# Engineering a nanobody against a Bacillus DJ-1/PfpI domain-containing protein

Target sequence, possibly one domain of the protein: MKKILLFVYPTFAEFEITVATALLKKKYEIITAGLTKEMIISETGLQVQPHIELSEVRVEEYEGIIIPGGDEIHMKEAKPLFQLFVNFLSKEN

Starting nanobody: QVQLVESGGGLVQAGGSLRLSCAASGFTFSSSIMAWYRQAPGKEREWVAAILVQLGLTKYADSVKGRFTISRDNAKNTVYLQMNSLKPEDTAVYYCYVLTRGKYWGQGTQVTVSA

Residues were numbered sequentially along each chain, without an antibody numbering scheme. The site on the target comprised a hydrophobic helical face (F82, F85, V86 and L89) and a neighbouring loop that included E63 through I67. The nanobody met it with all three complementarity-determining regions (CDRs) and several framework residues. All structures and effects on binding were computed, and none was measured.

Each mutant was made from the best nanobody so far, the incumbent, and compared with it. Changes were carried forward only when a mutant replaced the incumbent.

## 1. K59W+L99F

In CDR2, K59 lay against target F82 and V86 and hydrogen-bonded to Q83. In CDR3, L99 touched target G64, I65 and F85. Predicted recognition of the target was far poorer in this mutant. No reliable pose emerged, so crowding by either aromatic ring remained a conjecture.

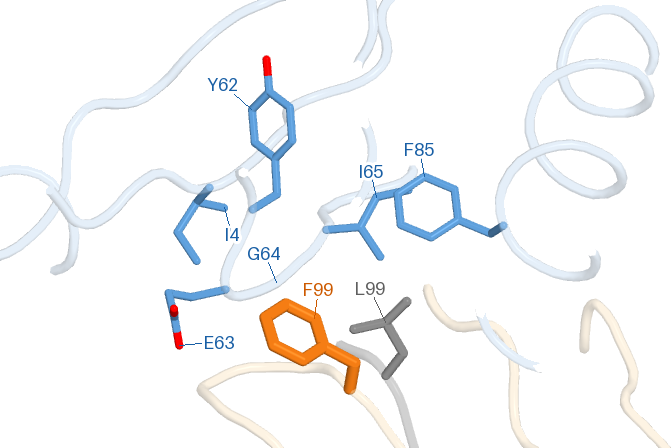
L99F overlaid on the earlier pose, with the old side chain gray, the new one orange and target residues, including G64, I65 and F85, blue. The close-ups each come from a single predicted structure, whose polar contacts are dashed; only those that persist from model to model count as bonds in the text.

## 2. L55D+L99I

L55 in CDR2 contacted target E72 and M75, while L99 bridged the target's loop and helix. The expected effect on affinity was strongly detrimental, and the nanobody could not be placed with confidence. Aspartate may have repelled target E72, or isoleucine's branching may have fitted poorly.

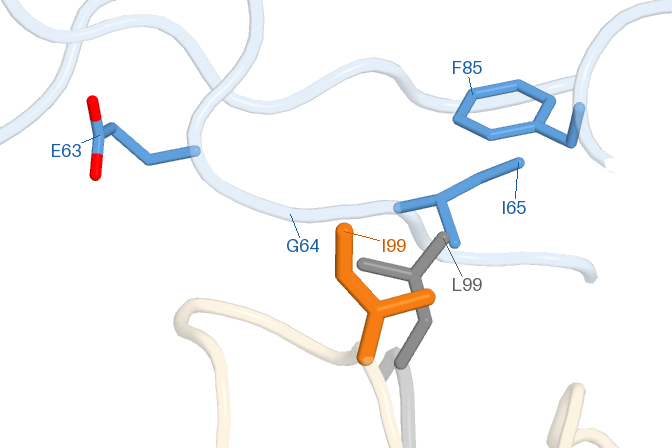
L99I overlaid on the earlier pose, beside target G64, I65 and F85.

## 3. A50L+K103H

A50 in CDR2 touched target F82, and K103 in CDR3 touched target E63. The pair was predicted to reduce affinity greatly. No dependable structure was available to distinguish added bulk at position 50 from loss of positive charge near a glutamate.

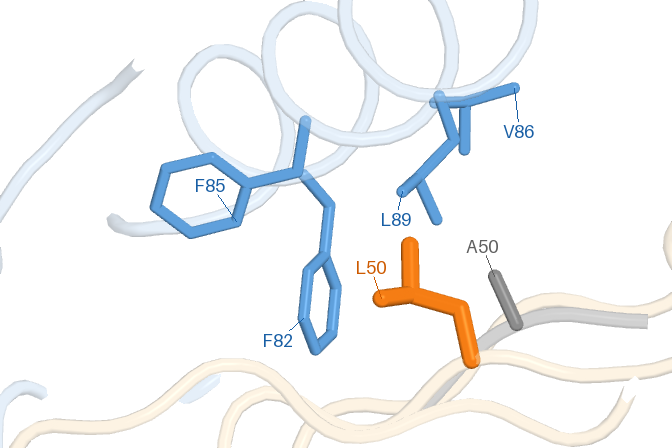
A50L beside target F82, F85, V86 and L89.

## 4. Q54S+K59M

Q54 in CDR2 rested on target M75, and K59 spanned target F82, Q83 and V86. With these changes, modelled binding weakened. M59 still met all three residues but lacked the hydrogen bond, and S54 only grazed target I67 through G69. Nanobody S31 also lost its bond to the target I67 backbone. These losses possibly outweighed a new salt bridge from K103 to target E92.

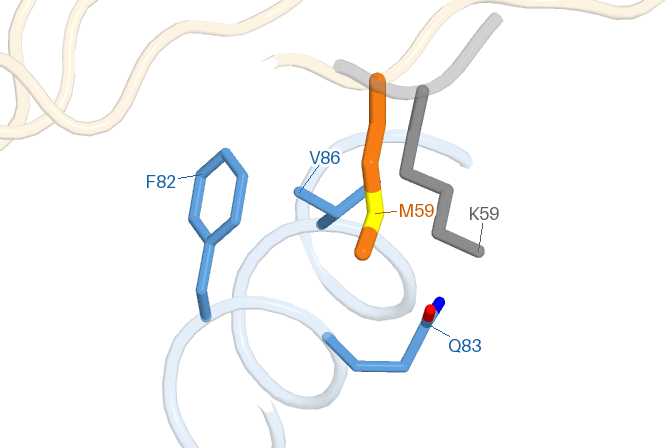
K59M beside target F82, Q83 and V86.

## 5. S31W+I33L

In CDR1, S31 hydrogen-bonded to the target I67 backbone, and I33 contacted target I67, F82 and F85. Recognition was predicted to be poorer. The pose shifted, with W31 reaching target A20, L24 and I66, and L33 meeting target F82, F85 and L89. Nanobody T100 lost its backbone bond to target I65, suggesting that the new packing displaced CDR3.

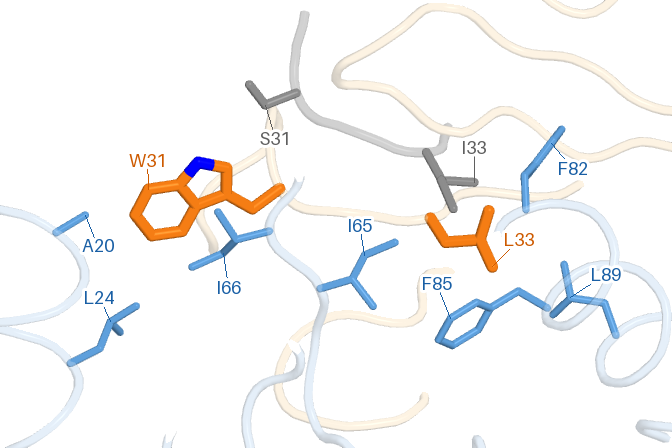
S31W+I33L among target A20, L24, I66, F82, F85 and L89.

## 6. L55K+L99K

L55 adjoined target E72 and M75, and L99 covered target G64, I65 and F85. The computed effect on affinity was detrimental. K55 kept target M75 and bonded to the I73 backbone, but K99 retained only target F85, and nanobody S31 and I33 both lost target I67. A charged side chain probably suited the nonpolar surroundings of position 99 poorly.

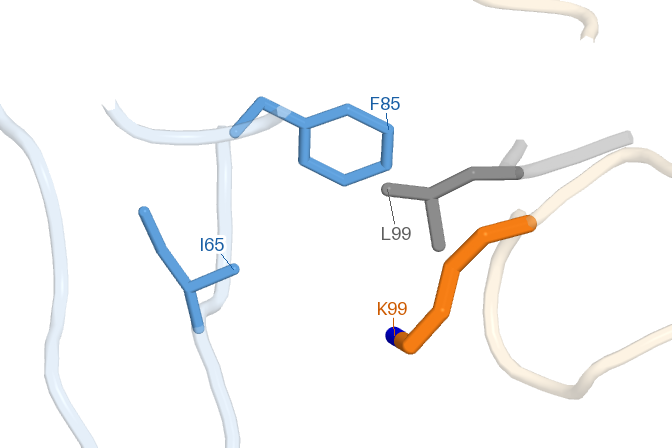
L99K beside target I65 and F85, with the old binder overlaid on the new pose.

## 7. T58V+L99K

T58 in CDR2 only brushed target F82, whereas L99 sat against target G64, I65 and F85. This combination was modelled as sharply affinity-reducing, and its pose was uncertain. A second loss with L99K cast suspicion on the lysine, although no contacts explained why this one was larger.

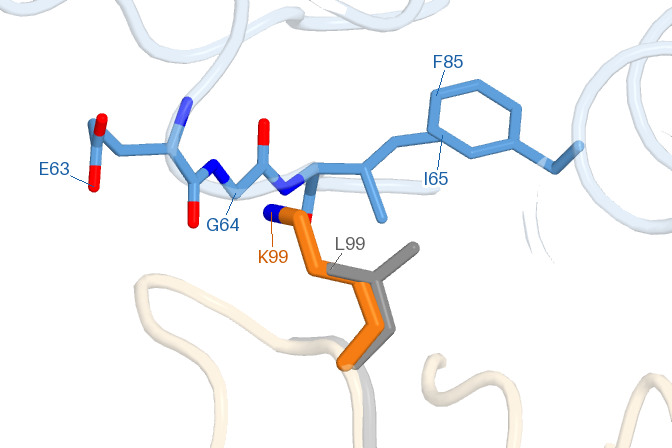
L99K overlaid on the earlier pose, near target E63, G64, I65 and F85.

## 8. I51V+L57Y

In CDR2, I51 scarcely reached target F82, while L57 lay across target K79 and F82. Predicted binding weakened greatly. The complex had no trustworthy pose, leaving the bulk of tyrosine as only a possible cause.

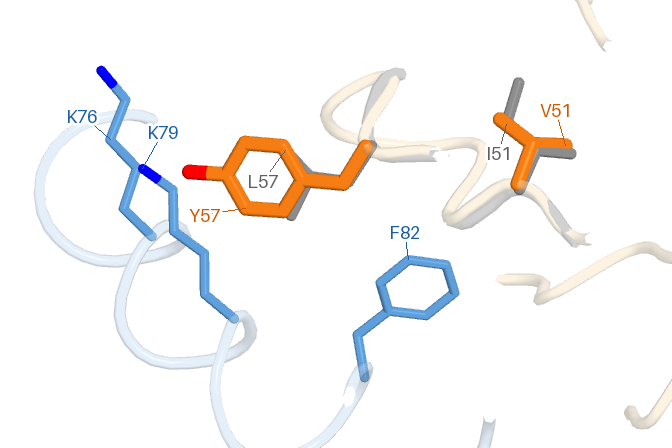
I51V+L57Y overlaid on the earlier pose, near target K76, K79 and F82.

## 9. L52F+K103D

L52 in CDR2 contacted target F82, and K103 contacted target E63. Computed recognition was much poorer, with no convincing placement of the nanobody. Charge reversal beside target E63 could have caused repulsion, but the two changes were not separated.

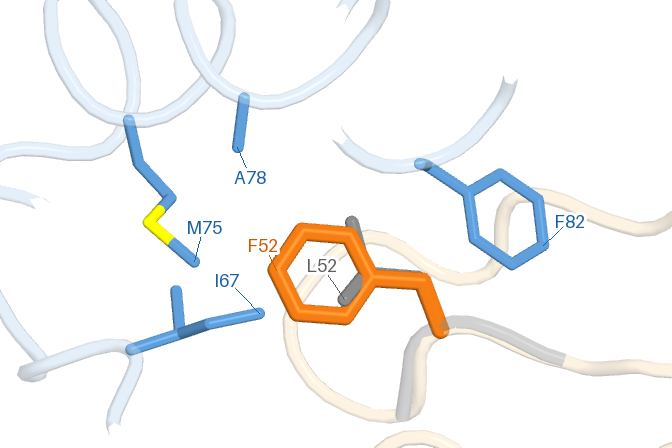
L52F overlaid on the earlier pose, near target I67, M75, A78 and F82.

## 10. K59W+T100I

K59 engaged target F82, Q83 and V86, while T100 in CDR3 paired backbone to backbone with target I65. The predicted effect on affinity was severely detrimental, and the binding geometry was unresolved. Isoleucine can form the same backbone bond as threonine, so tryptophan, also present in mutant 1, was the likelier cause.

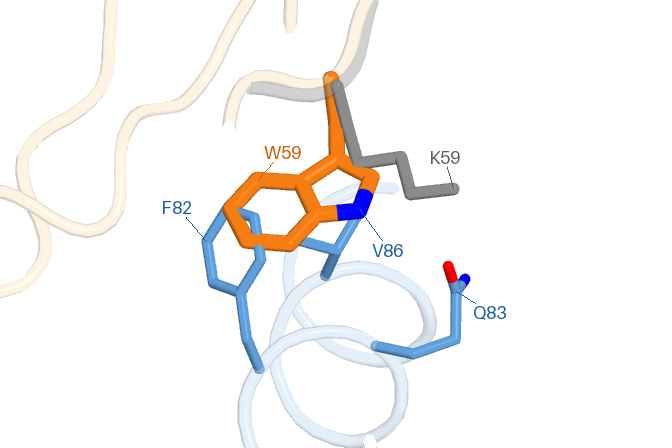
K59W overlaid on the earlier pose, beside target F82, Q83 and V86.

## 11. S30R+L52F

S30 in CDR1 had no persistent target contact, and L52 touched only target F82. The pair was predicted to enhance affinity, and this mutant became the incumbent. F52 reached target I73, A78, L81 and F82, and framework Y37 gained contact with target E92. R30 made no lasting contact, so the ring's broader hydrophobic packing was the more plausible explanation. The result also pointed to K103D as the liability in mutant 9.

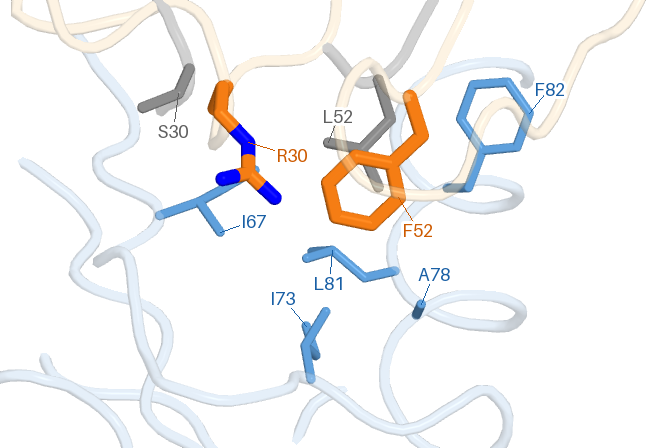
S30R+L52F with target I67, I73, A78, L81 and F82.

## 12. R101K+G102K

In the new incumbent's CDR3, R101 lightly touched target I4, L24 and G64, and G102 skimmed target E63 and G64. With two lysines, modelled binding weakened sharply. K101 grazed target A20, K102 found no steady partner, and nanobody S31 and I33 lost target I67. Replacing the flexible glycine may have distorted CDR3.

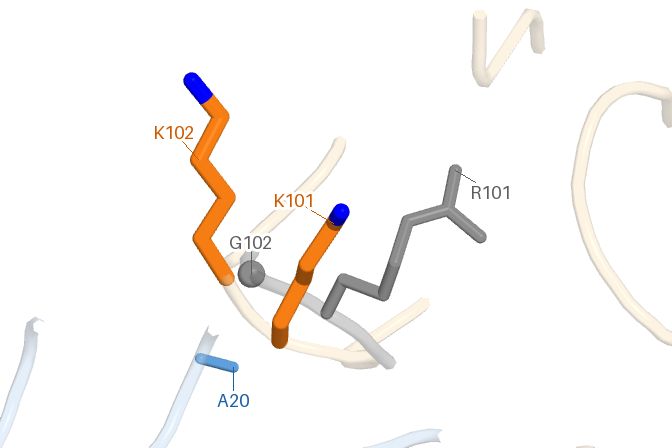
R101K+G102K near target A20, with the old binder overlaid on the new pose.

## 13. T28H+A35V

In CDR1, T28 made marginal contact with target E16, and A35 rested on target L89. Recognition was expected to be poorer. H28 bonded to target E16 and touched G69 and G70, while V35 met target F85 and L89. However, the pose shifted, and nanobody S31 and Y37 lost their bonds to the target backbone at I67 and L89. The new contacts apparently did not compensate.

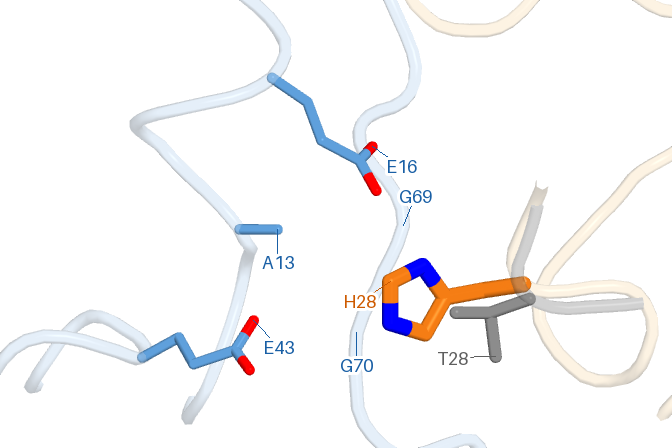
T28H near target E16, G69 and G70, with the old binder overlaid on the new pose.

## 14. F52L+L57I

F52 contacted target I73, A78, L81 and F82, and L57 contacted target M75, A78, K79 and F82. The modelled effect on affinity was strongly detrimental. L52 retained only target F82, and I57 only target K79 and F82. R30 was still present, supporting the inference that CDR2 packing mattered, although either change could have contributed.

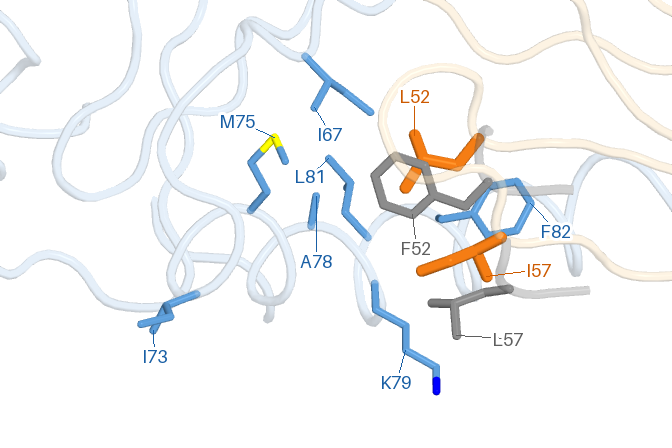
F52L+L57I among target I73, M75, A78, K79, L81 and F82.

## 15. A50F+L55I

A50 abutted target F82, and L55 touched target I73 and M75. The pair was computed to reduce affinity. F50 spread over target F82, V86, L89 and S90, and I55 met target M75 and A78. Yet Y37 lost its bond and packing with target L89, and I33 lost target F85. The large ring probably gained contacts at its neighbours' expense.

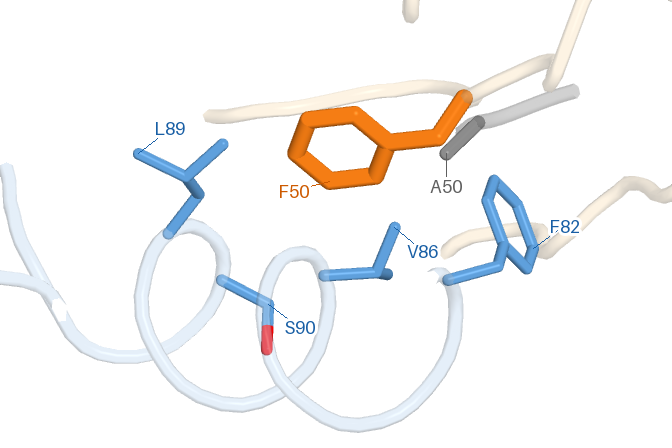
A50F beside target F82, V86, L89 and S90.

## 16. I33L+R101Y

I33 lay against target I67, F82 and F85, while R101 only skirted target I4, L24 and G64. Predicted binding improved, and this mutant became the incumbent. L33 contacted target I65, I67 and F85, and Y101 settled against target A20, L24 and I66. Nanobody A35 and A50 gained target F85, and W47 bonded to target S90, although K59 lost its bond to target Q83. Tyrosine plausibly suited its nonpolar patch better than arginine. Neither change was isolated, and I33L had also accompanied the loss in mutant 5.

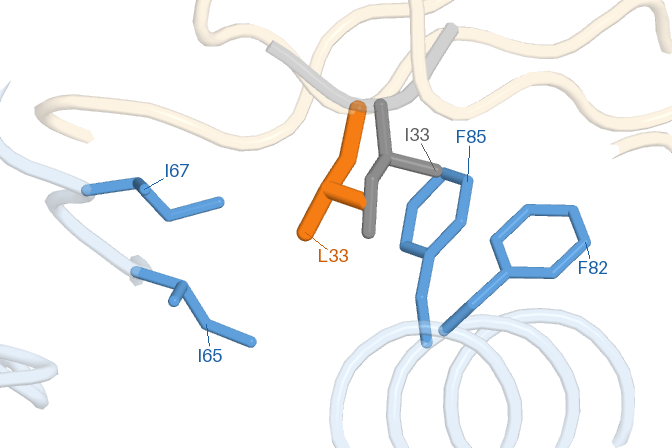
I33L beside target I65, I67, F82 and F85.

## The resulting design

Mutant 16 was the best overall. It carried S30R+I33L+L52F+R101Y, had a confidently modelled interface and was predicted to bind far better than the starting nanobody.

Final sequence: QVQLVESGGGLVQAGGSLRLSCAASGFTFRSSLMAWYRQAPGKEREWVAAIFVQLGLTKYADSVKGRFTISRDNAKNTVYLQMNSLKPEDTAVYYCYVLTYGKYWGQGTQVTVSA

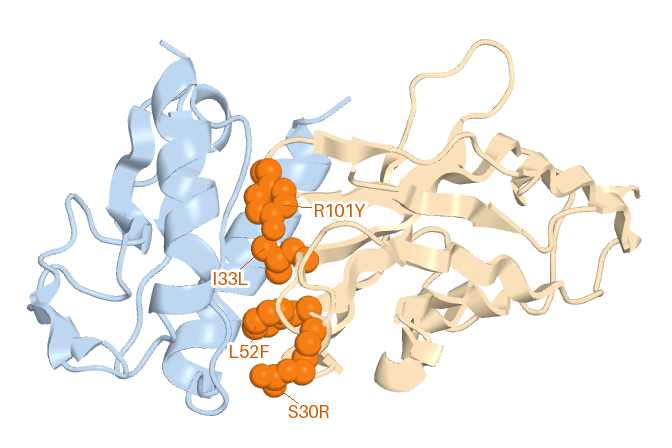
The final complex, with the target pale blue, the nanobody pale orange and side chains that differ from the start as orange spheres.

## What the predictions favored

The predictions favored hydrophobic coverage of the target from I73 to L89. Nanobody F52 supplied an aromatic ring, supported by leucines at 33, 55, 57 and 99, while Y101 covered target A20, L24 and I66. Alanines at 35 and 50 appeared to leave room for neighbouring contacts.

The favored pose also held hydrogen bonds from nanobody S31, Y37 and T100 to the target backbone. Lysine suited position 103, where it formed salt bridges with target E63 and E92, and position 59, where it lay along target F82 and V86.

Because changes came in pairs, the cautions remained inferences. The predictions argued against replacing nanobody L99 or G102, enlarging positions 35 or 50, placing tryptophan at 59 and removing the positive charge at 103. Added bulk was favored only where it extended the packing while preserving the bonds to the target backbone.